The surface this binder covers on human Gem-associated protein 6 is the edge of a β-sheet and the largely hydrophobic patch beside it. The binder, a 70-residue miniprotein, lays a strand along that edge and rests a helix across the patch. Every structure and binding outcome here is predicted, and none is measured.

Target sequence: MSEWMKKGPLEWQDYIYKEVRVTASEKNEYKGWVLTTDPVSANIVLVNFLEDGSMSVTGIMGHAVQTVETMNEGDHRVREKLMHLFTSGDCKAYSPEDLEERKNSLKKWLEKNHIPITEQGDAPRTLCVAGVLTIDPPYGPENCSSSNEIILSRVQDLIEGHLTASQ

Starting binder sequence: SPRLRRHARAFRRLVRLLMRLIRNIQRRRNVEVELDPADARAQLAWENAGGFGAEPPAVITIRLRRRPPQ

The two are predicted to dock like this:
Amino acid sequence: MSEWMKKGPLEWQDYIYKEVRVTASEKNEYKGWVLTTDPVSANIVLVNFLEDGSMSVTGIMGHAVQTVETMNEGDHRVREKLMHLFTSGDCKAYSPEDLEERKNSLKKWLEKNHIPITEQGDAPRTLCVAGVLTIDPPYGPENCSSSNEIILSRVQDLIEGHLTASQ
Amino acid sequence: SPRLRRHARAFRRLVRLLMRLIRNIQRRRNVEVELDPADARAQLAWENAGGFGAEPPAVITIRLRRRPPQ
Repeated sequence: MSEWMKKGPLEWQDYIYKEVRVTASEKNEYKGWVLTTDPVSANIVLVNFLEDGSMSVTGIMGHAVQTVETMNEGDHRVREKLMHLFTSGDCKAYSPEDLEERKNSLKKWLEKNHIPITEQGDAPRTLCVAGVLTIDPPYGPENCSSSNEIILSRVQDLIEGHLTASQ
Repeated sequence: SPRLRRHARAFRRLVRLLMRLIRNIQRRRNVEVELDPADARAQLAWENAGGFGAEPPAVITIRLRRRPPQ
């Protein structure tokens, strides 16, 4: 049983968001940022951000780990970037100006398509369709809520079309 | 063997976690999955063994690349 496997969940957790060098079985080495560790299996997930905008994700079985050496403690920017990968929410940060622009652009688009829109609340405001559908920031198709499936599907399709045309 | 069963369980946990991460990333970004050739070979070997009674892969690497613009 390796020293890594003898550690516990709290010790494994201390490596999260740090850059490490993992030495695995047969002297294979893997370098990357620890995104998470599995407290049941001691599995490690590493991330590397590549120059072309791609990334690699490496999963290493806990029982195959020989050593883990910290190379870099990281900073707040890297930590935030990694957190956005792991959480399932819509975590892309938008400035207030970006949110306002997205809102106004979508509102104009929906009005062109004869969808009556009102705004609710304080900034960043929620868009409302006839009291039956809401669109919350950042105003994507996943941010729509309605009990009316026909209206929901129609509005989601319109938002998809808008986002595709704007990019 | 109890050891192989523990390793198979840990491997399935890793695969589930990786699949969840990839799904979340794909929803936020215009990316496609690209498997490392070594990982493709390891997955094939695991499948050829029926996924049971054999040692699962110790490491999986998945590359996520931006899709070309349409």

Binder residues 58, 60, 62 and 64 form backbone hydrogen bonds with target Met61, Gly59, Val57 and Met55, while the binder's helix contributes Phe11, Leu14, Leu17, Leu18 and Leu21. Each step makes one or more swaps in the running best, initially the starting binder.

Step 1 combines His7Ser in the helix with Arg63Thr and Arg65Val in the strand. Predicted engagement of the target is essentially unchanged. The original side chains rest against target His63, Leu50 and Ser54, respectively, while their shorter replacements only graze the surface. Those original contacts seem dispensable, but a tie leaves the running best in place.

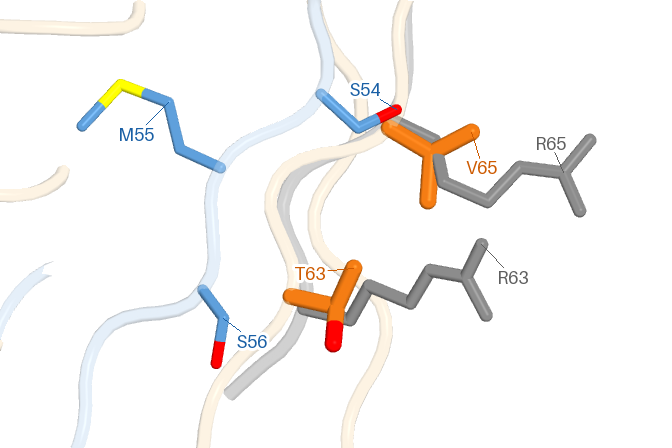
Arg63Thr and Arg65Val near target Ser54, Met55 and Ser56, with old side chains in gray (overlaid on the new pose), new ones in orange and target residues in blue. Dashes in these pictures mark polar contacts in a single prediction; the text goes by what most predictions agree on, which may be fewer bonds.

Step 2 brings His7Tyr, Ile22Leu and Ile60Leu. With these swaps, modelled binding holds steady. Tyrosine meets target His63 as histidine does, binder position 22 has no stable contact either way, and position 60 keeps its backbone bond to target Gly59.

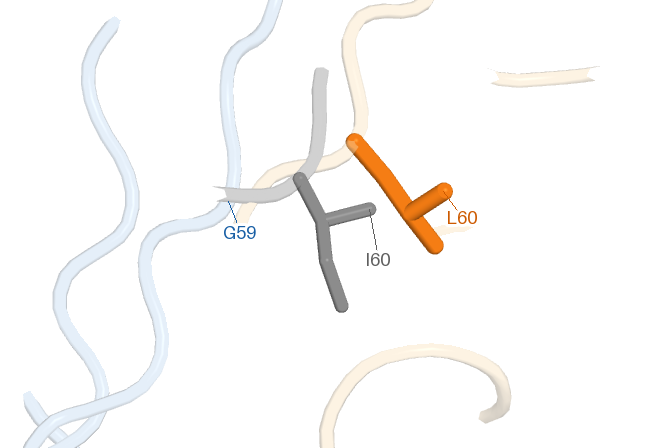
Ile60Leu beside target Gly59.

Step 3 makes Ile60Leu alone. Judged against the running best, it confers no real change in predicted binding. The hydrogen bond to target Gly59 belongs to the backbone, which plausibly explains why either isomer serves.

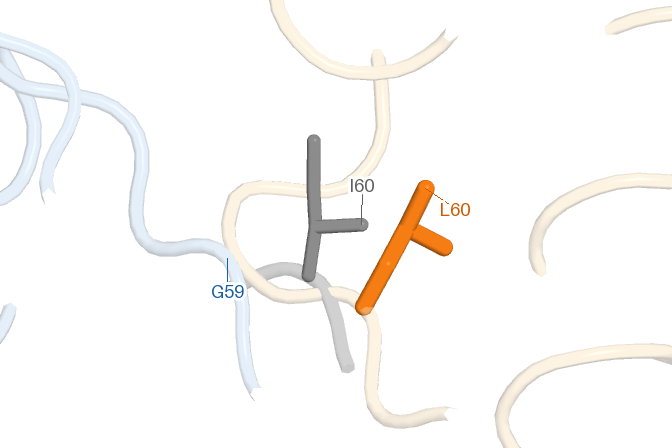
The Ile60Leu swap, with target Gly59.

Step 4 puts Thr61Gln in the strand. This binder is expected to bind about as avidly as the running best. Glutamine preserves threonine's hydrogen bond to target Thr58 and is long enough to reach target Tyr30. Binder Leu64, however, loses its packing against target Met55, so gains and losses may cancel.

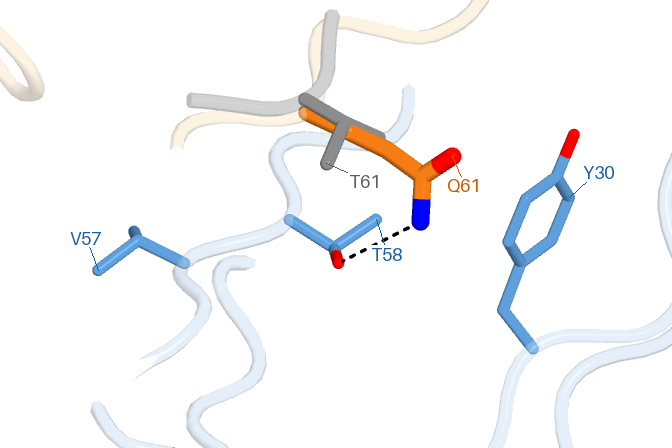
Thr61Gln among target Tyr30, Val57 and Thr58.

Step 5 makes His7Tyr alone. For this variant, we'd expect binding on par with the running best's. One aromatic ring replaces another against target His63, and the larger ring apparently adds little.

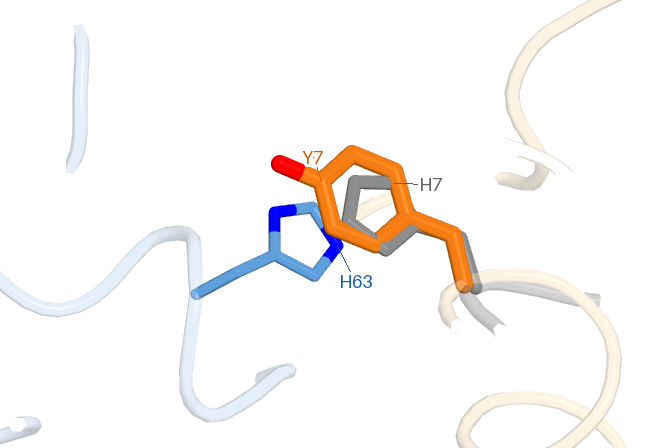
His7Tyr next to target His63.

Step 6 groups Arg27Tyr, Arg63Ser and Leu64Ile. Computed engagement stays about the same. The helix's new tyrosine only brushes target Glu142, and the serine gives up arginine's contact with target Leu50. Isoleucine keeps both the backbone bond and the packing with target Met55, as suits a conservative hydrophobic exchange.

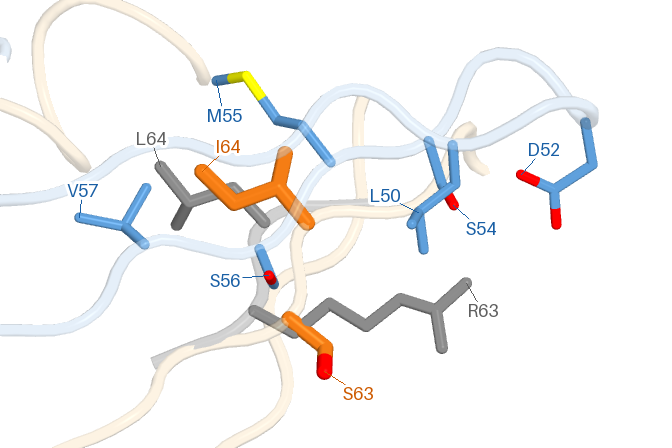
Leu64Ile and Arg63Ser near target Leu50, Met55, Ser56 and Val57.

Step 7 is His7Arg. With this swap, predicted binding stays level. Arginine lies against target His63 just as histidine and tyrosine do, suggesting that this spot early in the helix has little chemical preference.

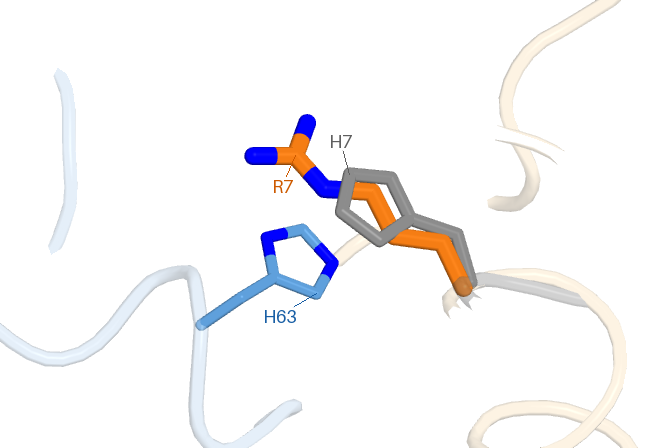
His7Arg alongside target His63.

Step 8 places Arg13Phe in the helix. Compared with the running best, it makes no appreciable difference to modelled binding. Arginine forms a salt bridge with target Asp38 and touches Val40, whereas the uncharged ring leans on target Asp38 and Gln156. Either the bridge is dispensable or a new one, from binder Arg9 to target Glu149, may compensate.

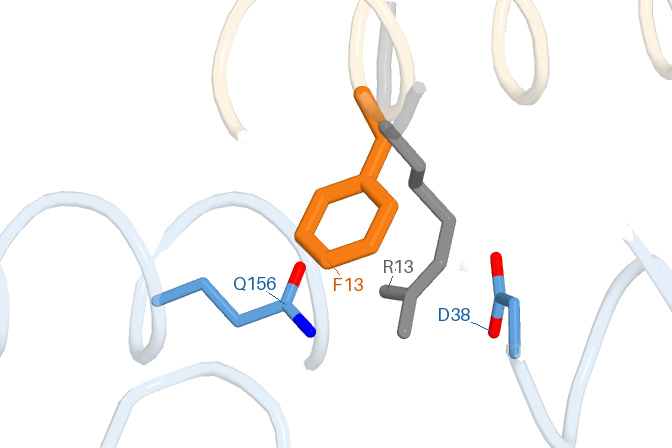
Arg13Phe with target Asp38 and Gln156.

Step 9 is Leu14Tyr, in the middle of the helix's contact face. By prediction, this binder should bind about as avidly as the running best. Tyrosine keeps leucine's contacts with target Gly59 and Met61, trades Asn43 for Val45, and hydrogen-bonds to the Gly59 backbone. Neighboring binder residues Phe11 and Leu18 lose their packing, perhaps the price of fitting the ring.

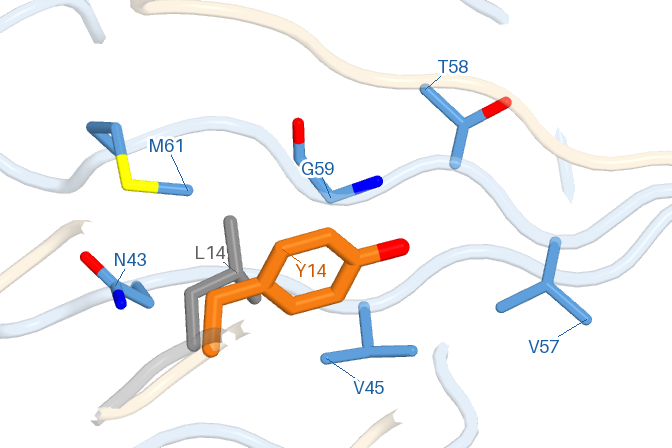
Leu14Tyr amid target Asn43, Val45, Gly59 and Met61.

Step 10 makes Pro57Met in the loop leading into the strand. We'd expect binding comparable to the running best's. Both residues merely skim target Met61, so the longer, more flexible side chain seems to find nothing to hold.

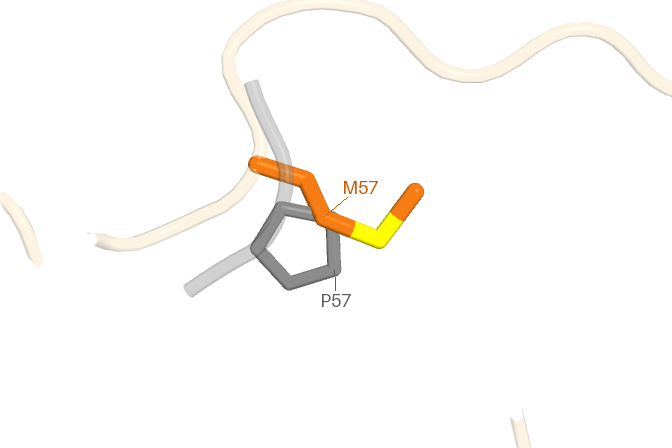
Pro57Met, with no target residue close enough to draw.

Step 11 combines Arg28Leu, Val59Asn and Thr61Leu. Predicted engagement persists at about the same level. The leucine side chains cannot reproduce arginine's hydrogen bonds to the backbone of target Thr87 and Ser88, or threonine's to target Thr58. Asparagine adds one to target Tyr30, which, with new polar contacts along the helix, may offset the losses.

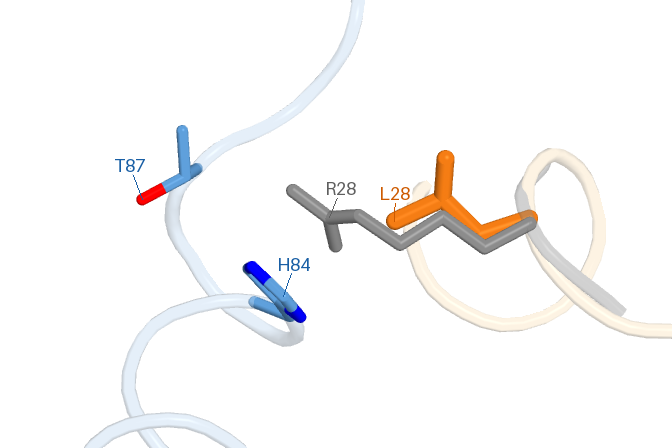
Arg28Leu near target His84 and Thr87.

Step 12 brings Ile22Leu, Ala58Asp and Leu64Ile. With these, computed binding holds steady. Aspartate retains alanine's backbone bond to target Met61, adds a hydrogen bond to target His63 and touches Ala64, while the other swaps leave their own contacts as they were. A new polar bond may gain little when it replaces bonds to water.

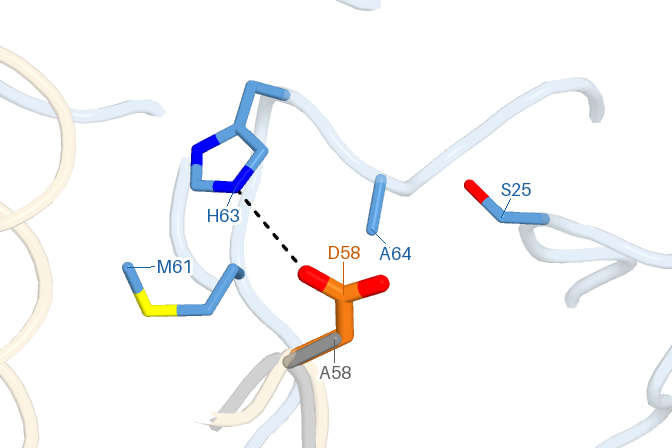
Ala58Asp with target Ser25, Met61, His63 and Ala64.

Step 13 puts Ala10Pro in the helix. Judged against the running best, it confers slightly diminished predicted binding. The backbone bond to target Asn43 survives, so the contacts don't explain the drop. Proline lacks the amide hydrogen that helical bonding needs, making local strain a reasonable guess.

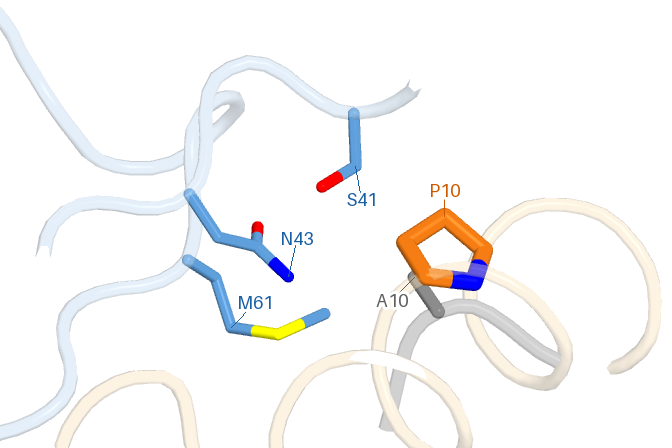
Ala10Pro near target Ser41, Asn43 and Met61.

Step 14 is Ile25Gln, toward the helix's far end. The variant is predicted to bind about as avidly as the running best, still the starting binder. Isoleucine's glancing contacts with target Met55 and Leu85 give way to a hydrogen bond with the Leu85 backbone. Binder Leu18 meanwhile slips off target Val45, possibly an even trade.

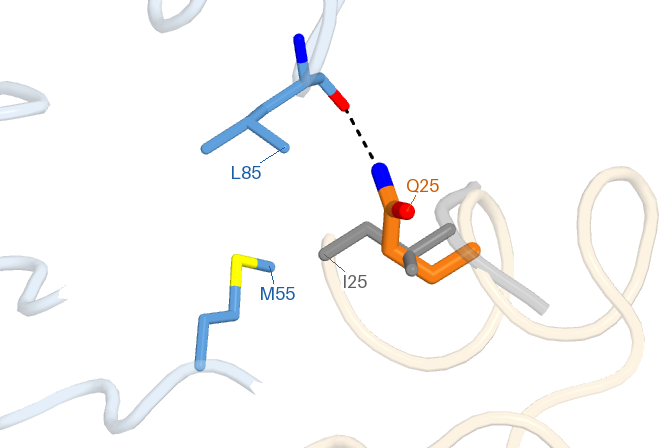
Ile25Gln beside target Met55 and Leu85.

Step 15 places Ile62Tyr in the strand. For this variant, we'd expect stronger binding than the running best's, and the swap is carried forward. The backbone bond to target Val57 is unchanged, and binder Leu18 gains contact with target Gly59. The ring may help seat the helix and strand together, though its own contacts don't explain the gain.

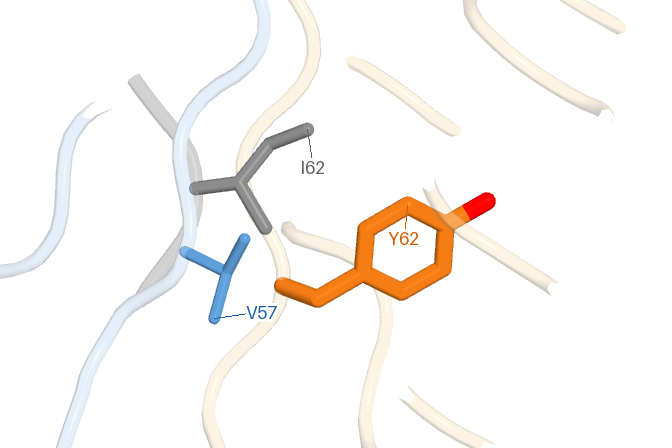
Ile62Tyr next to target Val57.

Step 16 makes Arg63Tyr, one position along the strand. Predicted engagement intensifies, and this swap joins Ile62Tyr in the running best. Where arginine reaches to target Leu50, tyrosine settles against Ser56 on the target's edge strand, and binder Arg65 loses contact with target Ser54. Tyrosine suits β-strands, and its broad ring may cover a spot that threonine and serine only graze in steps 1 and 6.

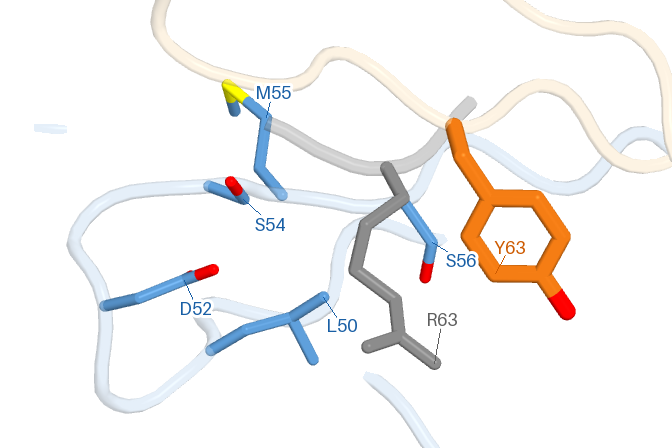
Arg63Tyr with target Leu50, Ser54, Met55 and Ser56.

Step 17 puts Leu17Val in the helix. With this swap, modelled binding hardly moves, so leucine stays. Leucine sits against target Val45, while the shorter valine makes only light contact with target Thr36, Val45 and Phe86. Nearby helix contacts also loosen, but new ones from binder Arg27 to target Ala93 and Tyr94 may compensate.

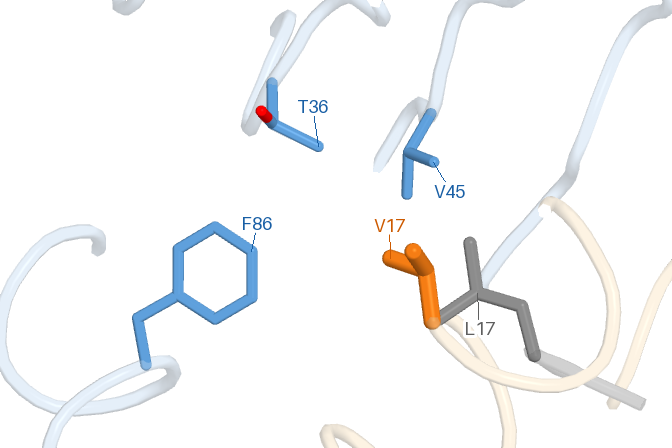
Leu17Val near target Thr36, Val45 and Phe86.

Step 18 combines Leu21Ile, Val59Ala and Ile60Leu. Against the running best, they confer slightly improved predicted binding, and all are kept. Isoleucine holds leucine's contacts with target Leu35 and Phe86 and adds Val45. Alanine still meets target Tyr30 and Ile60, binder position 60 keeps its backbone bond, and binder Leu64 gains contact with target Val57. Snugger hydrophobic packing is a plausible cause, but no single swap can take the credit.

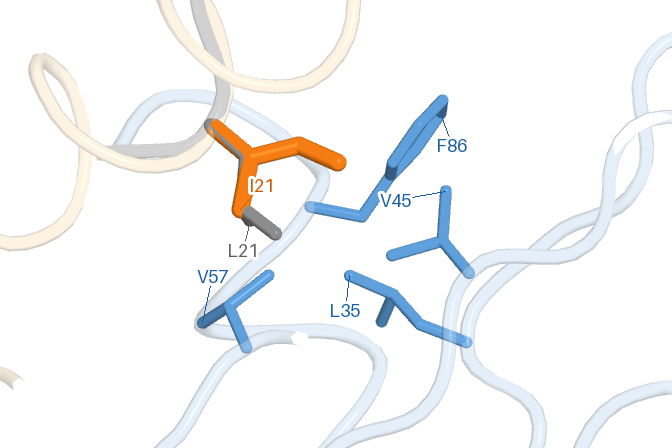
Leu21Ile among target Leu35, Val45, Val57 and Phe86.

The best design overall carries Leu21Ile, Val59Ala, Ile60Leu, Ile62Tyr and Arg63Tyr. It is predicted to bind far better than the starting binder, and its interface is modelled with confidence.

Final binder sequence: SPRLRRHARAFRRLVRLLMRIIRNIQRRRNVEVELDPADARAQLAWENAGGFGAEPPAALTYYLRRRPPQ

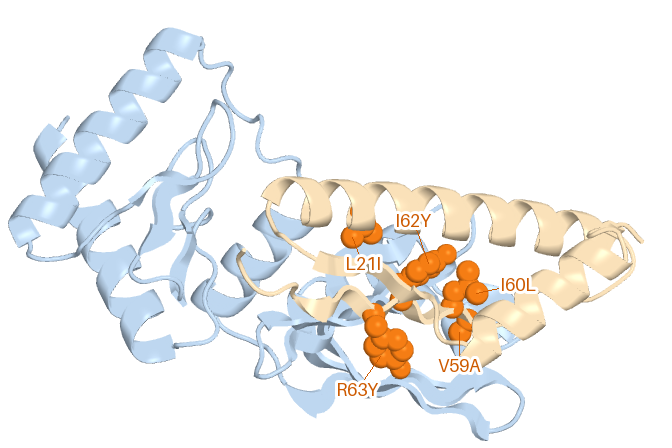
The whole final complex, with the target in pale blue, the binder in pale orange and side chains that differ from the start as orange spheres.

The predictions favor a binder that pairs its backbone with the target's edge from Met55 to Met61, through binder positions 58, 60, 62 and 64. Tyrosines at binder positions 62 and 63 give the clearest gains. Leucine or isoleucine serves at 60 and 64, and alanine is enough at 59 in the final combination.

On the helix, they favor a hydrophobic face, with binder Phe11 and Leu14 over target Met61, binder Leu17 and Leu18 over target Val45, and an aliphatic residue at 21 against target Leu35 and Phe86. Binder Arg13 and Arg28 supply polar contacts but appear replaceable, and position 7 tolerates varied side chains. Extra hydrogen bonds from binder positions 14, 25 and 58 bring no predicted gain in the variants tried. The swap to avoid is proline at helix position 10, where the predictions slightly prefer alanine.